# Tuning a minibinder against Dps

The target is the bacterial DNA starvation/stationary phase protection protein, Dps.

Target sequence: MKLRKTRHPLDKQSREKSVALLNDFLVLAIDLRLQVKQAHWNVRGPNFISLHELFDRLAGELEETIDELAERVTALGGRALGTANRIASKTDLDDLPKKATGGAELVALIADRYASVAECAGLAIERAQKVDDEVTADLFIKTAHGLDRALWFLEATLEVAPEPCGCEESCSVPSPESDGVAADMKSGA

Starting binder: GDDDVKPPNPFFRLLLERLSASPNPEMRALGRRARRDLRAAGGDEQRASAIFRRALAAYRRIKAAE

Predicted complex (target, then binder):
């Protein structure tokens, strides 16, 4: 992409490489945000309200990240590229299954996508450093930190019956957590 | 090399570079397999995306075992 003239201290070749890297990452970040919003709209089940609100918060955090990355593109003299047609043609994220509405199912699907985008952020850090753009590398480090934190929330939200220490033989059914038992939690987490 | 298949996605290219440079022989073998599969895909973008997703998943598993 042809860059605008700027007083930016990076040389043109470094700015060109960073702009391409940022625009390529924007594809994944924008797609991820759209998938998180779709999960937010469609989630159903026992943990509905907490998941509905978690997904909405995560989408908002991605929107801020997308804006920061897009504005770095323009600060380097590039043009940020984030239209629906570009995202659809270039994304490597698998689409959400159209029928996915279960809470645990959606959390697992979204966590998988977060893990993939987080790996790409790590690759982007390394690439930005190799092209001598430490400020863009720092932005990807901040991005990776946010993705890792979101992944932690998603994985901690995946509710599984507590894994028995090997002493429970009926771990598939009538666990202490059965509905209607009113059993207190012998141990919280 | 000069006959390497051009990955359709820049993060796939970056992953392949990291795999090739790894001191872990399992990582280098993953990179060789991913490059072979990409050549067999013959420029098909959907197949290349699927190959990338599988390579990324395998990369994560190998890291977890280290």
């Amino acid at each position: 992409m042809k860059l605008r003239k700027t007083r930016h201290p990076l040389d043109k070749q470094s700015r060109e490489k960073s702009v391409a890297l940022l625009n390529d990452f924007l594809v994944l970040a924008i797609d991820l945000r759209l998938q998180v919003k779709q999960a937010h709209w469609n989630v159903r089940g026992p943990n509905f309200i907490s998941l509905h609100e978690l997904f909405d918060r995560l989408a908002g955090e991605l929107e801020e990240t997308i804006d920061e990355l897009a504005e770095r593109v323009t600060a380097l003299g590039g043009r940020a590229l984030g239209t629906a047609n570009r995202i659809a043609s270039k994304t490597d994220l698998d689409d959400l299954p159209k029928k996915a509405t279960g809470g645990a199912e959606l959390v697992a699907l979204i966590a998988d996508r977060y893990a993939s985008v987080a790996e790409c952020a790590g690759l982007a850090i390394e690439r930005a450093q190799k092209v001598d753009d430490e400020v863009t590398a720092d932005l990807f480090i901040k991005t990776a930190h946010g993705l890792d934190r979101a992944l932690w929330f998603l994985e901690a939200t995946l509710e599984v019956a507590p894994e028995p220490c090997g002493c429970e033989e009926s771990c598939s059914v009538p666990s202490p957590e059965s509905d209607g038992v009113a059993a207190d939690m012998k141990s919280g987490a | 090399g000069d006959d390497d298949v051009k990955p359709p996605n820049p993060f796939f290219r970056l992953l392949l570079e990291r795999l090739s440079a790894s001191p872990n022989p399992e990582m280098r073998a993953l990179g060789r397999r991913a490059r072979r599969d990409l050549r067999a895909a013959g420029g098909d973008e959907q197949r290349a995306s699927a190959i990338f997703r599988r390579a990324l998943a395998a990369y994560r598993r190998i890291k977890a075992a280290e």

Every structure and binding effect here is predicted from computer models, not measured.

## 1. Positions 10 and 26

Do P10I and E26A cost us any binding? No, predicted binding improves. In helix 1, P10 touched only target D24. Isoleucine adds target L21 and, having the backbone NH that proline lacks, hydrogen-bonds to D24. Position 26 makes no steady contact either way, so I10 is the likelier contributor. Both mutations carry forward.

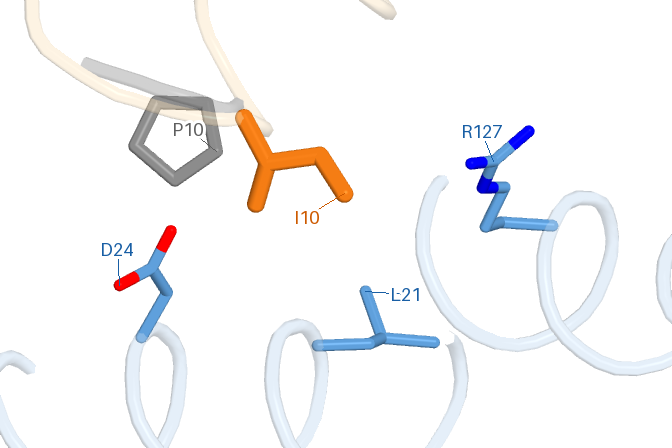
P10I near target L21, D24 and R127, with the old side chain gray, the new one orange and target residues blue. Here and below, any dashes link polar atoms that lie close in one sampled model; the discussion ignores those that don't recur across predictions.

## 2. Positions 10 and 63

Would the binder bind better or worse after I10F and K63F? Far worse, the models say, with no reliable placement on Dps. A ring may crowd the spot I10 fills beside target L21, and phenylalanine cannot replace K63's salt bridge to target E119.

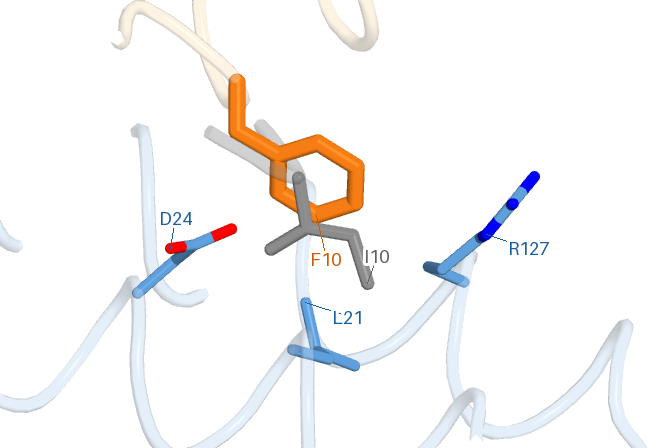
I10F near target L21, D24 and R127.

## 3. Positions 14 and 63

Do L14F and K63H weaken the binder's hold? Yes, the predicted hold is much weaker. F14 keeps leucine's contacts with target L123 and R127 and adds L21, but H63, shorter and mostly uncharged, loses the bridge to target E119. Extra packing evidently does not guarantee a better fit.

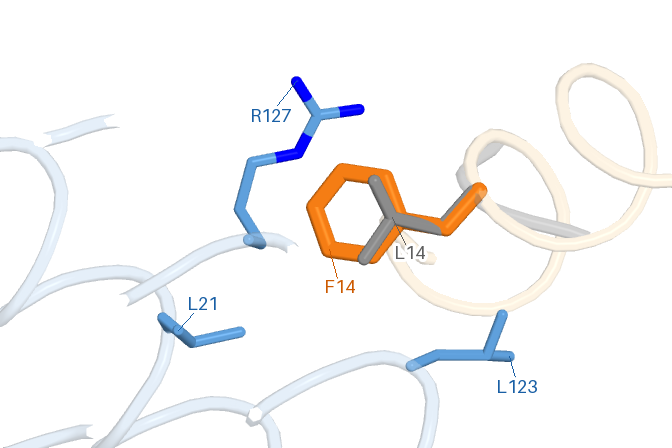
L14F with target L21, L123 and R127.

## 4. Positions 11 and 59

Is there a price for F11E and Y59R? Yes, a large predicted loss, and the binder's position becomes uncertain. F11 sits against target L21, D24, F25, L28, C120 and A124, a mostly oily patch where burying a carboxylate should be costly. Y59's packing on target E119 is also at stake.

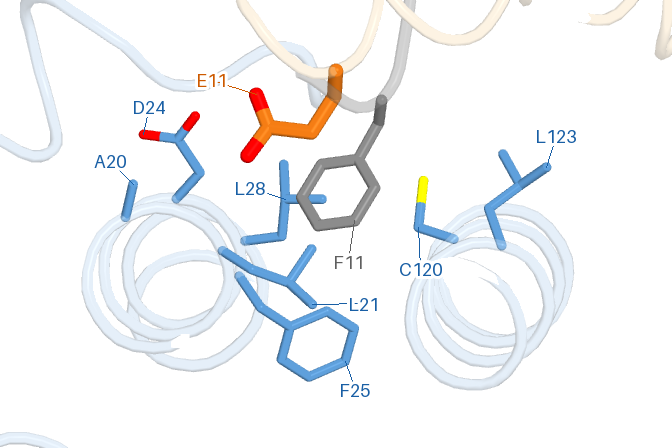
F11E laid onto the earlier design's pose, near target L21, D24, F25, L28 and C120.

## 5. Positions 9 and 11

Better or worse with N9S and F11L? Worse, by prediction. In the loop before helix 1, serine keeps asparagine's hydrogen bond to target D92. Leucine retains target F25, L28 and C120 but gives up L21, D24 and A124, suggesting it is too small for this patch.

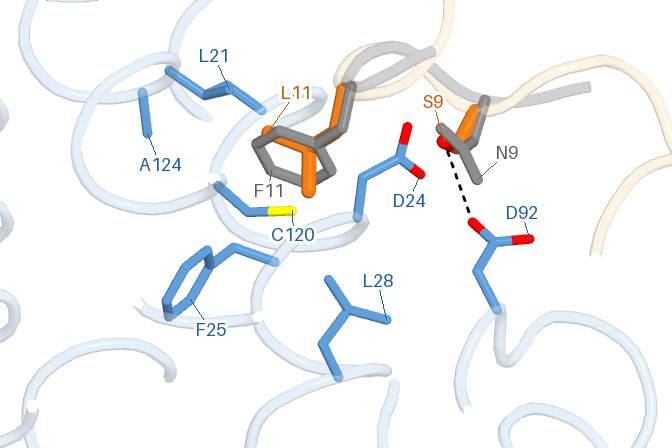
F11L and N9S with target L21, F25, L28, D92 and C120.

## 6. Positions 10 and 49

Do I10V and S49T loosen the grip? Yes, the modelled grip weakens. Valine keeps isoleucine's contacts with target L21 and D24, with less bulk. In helix 3, T49 rests against target D92 without serine's hydrogen bond. Either small change could be responsible.

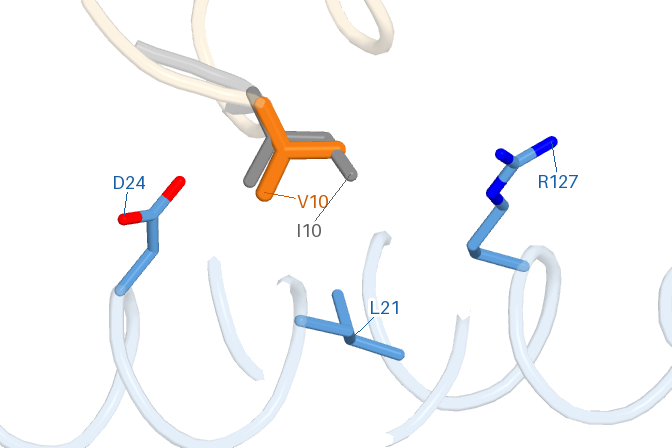
I10V near target L21, D24 and R127.

## 7. Positions 10 and 14

Do I10K and L14H cost us anything? Yes, predicted binding falls sharply, and no trustworthy complex emerges. I10 and L14 covered target L21 and L123, and polar replacements probably suit those leucines poorly.

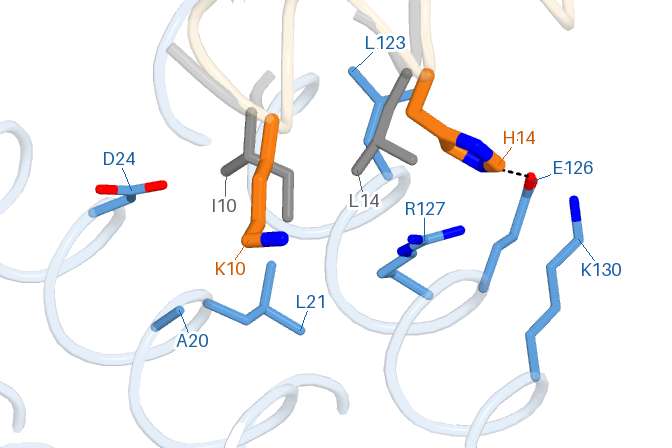
I10K and L14H near target L21, D24, L123 and R127.

## 8. Positions 60 and 63

Would R60K and K63S help or hurt? They hurt, according to the models. K60 still lies against target E119 but misses arginine's salt bridge to D112, while S63 loses the bridge to E119. These acids seem to reward long, positive side chains on helix 3.

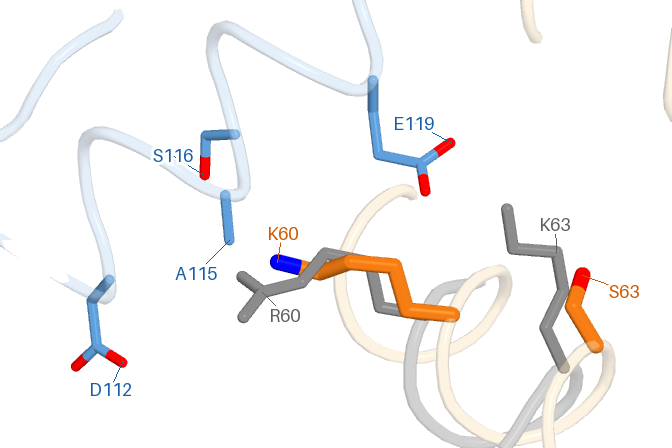
R60K and K63S with target D112, A115, S116 and E119.

## 9. Positions 11 and 53

Is the hold reduced by F11H and R53H? Yes, the computed hold drops greatly, and the binder shifts. H11 leaves most of the oily patch, touching target S116 and C120 and hydrogen-bonding to E119. R53 lay along target D92, L93 and D94, hydrogen-bonded to D92's backbone; H53 only grazes D94. Binder positions 9 and 49 also lose their hydrogen bonds to D92.

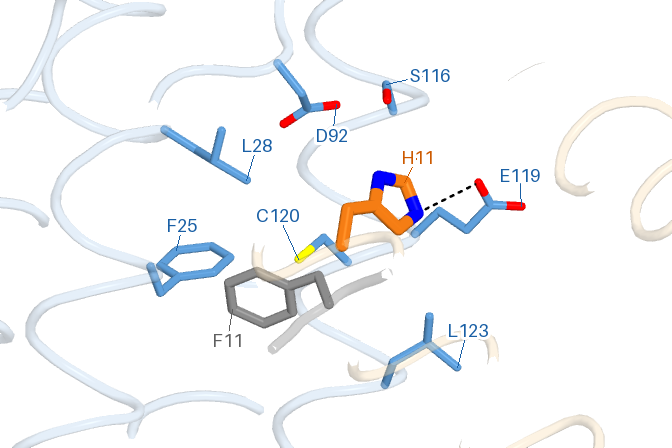
F11H with target F25, L28, S116, E119 and C120.

## 10. Positions 18 and 56

Do we sacrifice binding with R18H and L56F? Yes, a great deal, as predicted here. H18 keeps target L123 but loses arginine's salt bridge to E126. F56 adds target C120 to leucine's S116 and E119, while binder Y59 comes off E119, perhaps displaced by the ring.

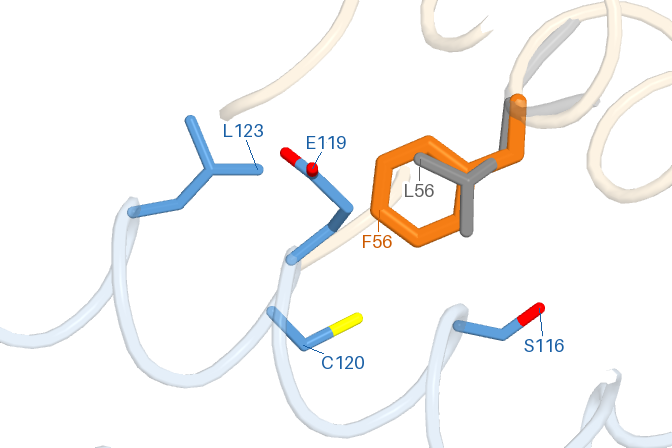
L56F with target S116, E119, C120 and L123.

## 11. Positions 19 and 26

Better or worse after L19M and A26R? Neither; binding is expected to be similar. These positions, in helices 1 and 2, have no steady target contact before or after, which may explain their tolerance. The best design so far stays unchanged.

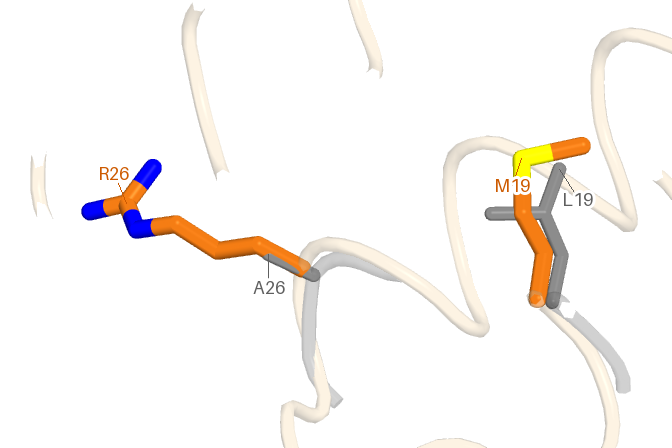
L19M and A26R, with no target residue close enough to draw.

## 12. Positions 15 and 53

Do L15M and R53P reduce the hold? Yes, the predicted reduction is large. Position 15 merely brushes target L123 either way. P53 touches D92 but loses arginine's hydrogen bond and its reach to L93 and D94, and binder S49 loses its bond to D92. Proline may also distort helix 3.

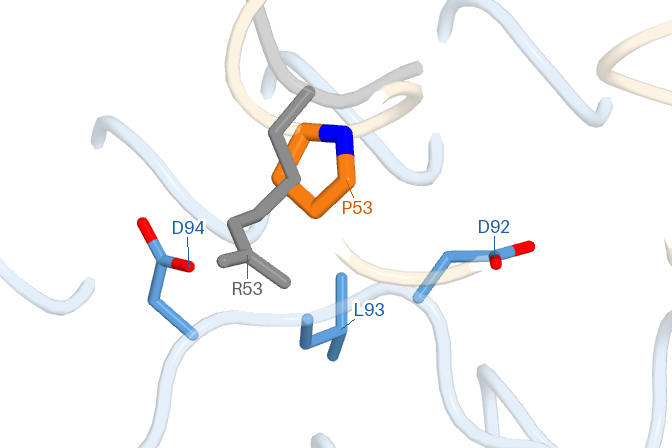
R53P with target D92, L93 and D94.

## 13. Positions 9 and 56

Do N9L and L56F come at a cost? Yes, predicted binding declines. L9 trades the hydrogen bond to target D92 for packing on D24, V27, L28 and K90, while binder I10 loses target L21. F56 again adds C120. Both variants carrying it fare worse, though neither isolates it.

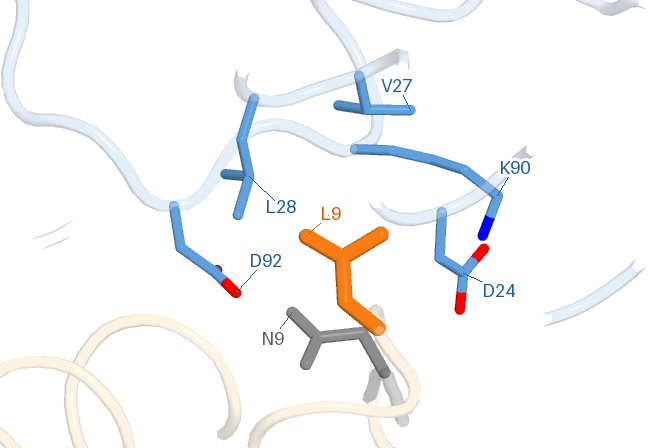
N9L with target D24, V27, L28, K90 and D92.

## 14. Positions 14 and 52

Would L14D and F52M bind better or worse? Far worse, in a prediction that finds no dependable binding arrangement. Aspartate might pair with target R127, but is a poor substitute for leucine against L123. Methionine also removes the ring that rested on target D92.

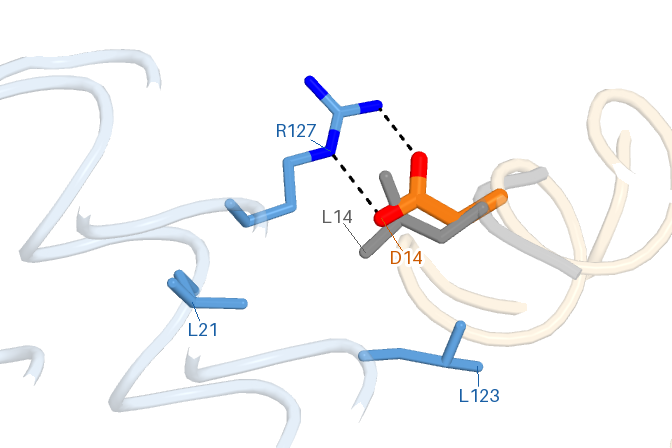
L14D near target L21, L123 and R127.

## 15. Positions 9 and 21

Do N9S and A21R weaken the hold? No, the predicted hold becomes firmer, and both are kept. S9 preserves the hydrogen bond to target D92. In helix 1, A21 had no steady contact, and R21 approaches target K130, a like charge. Binder F52 and R60 regain target C120 and A115, respectively, but the contacts do not clearly explain the gain. The result does suggest that F11L caused the loss in variant 5.

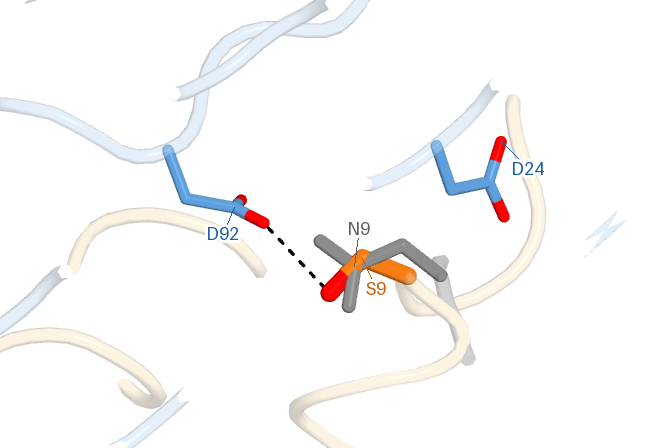
N9S with target D24 and D92.

## What Dps wants from a binder

The best design carries N9S, P10I, A21R and E26A. Its interface is confidently modelled, and it is predicted to bind far better than the start.

Final binder: GDDDVKPPSIFFRLLLERLSRSPNPAMRALGRRARRDLRAAGGDEQRASAIFRRALAAYRRIKAAE

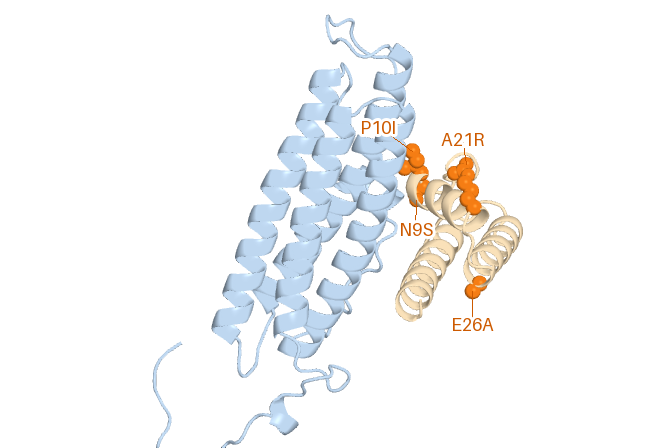
The final complex, with the target pale blue, the binder pale orange and side chains that differ from the start as orange spheres.

Since mutations came in pairs, preferences at single positions are inferences. On helix 1, the predictions favor a fitted hydrophobic core: I10 against target L21 and D24, F11 on the patch around F25, L28 and C120, and L14 against L123 and R127.

Around it, they favor small hydrogen-bond donors at binder positions 9 and 49 for target D92, and arginine at 53 along the D92–D94 loop. Long positive side chains suit the target's acids: binder R18 by E126, and R60 and K63 by E119. The binder's F52, L56 and Y59 supply packing on target D92, C120, S116 and E119, while its positions 19 and 26 appear tolerant.

The predictions argue against polar or charged residues at binder positions 10, 11 and 14, a smaller side chain at 11, rings at 10, 14 or 56, proline at 53, and giving up the salt bridges or the hydrogen bonds to target D92.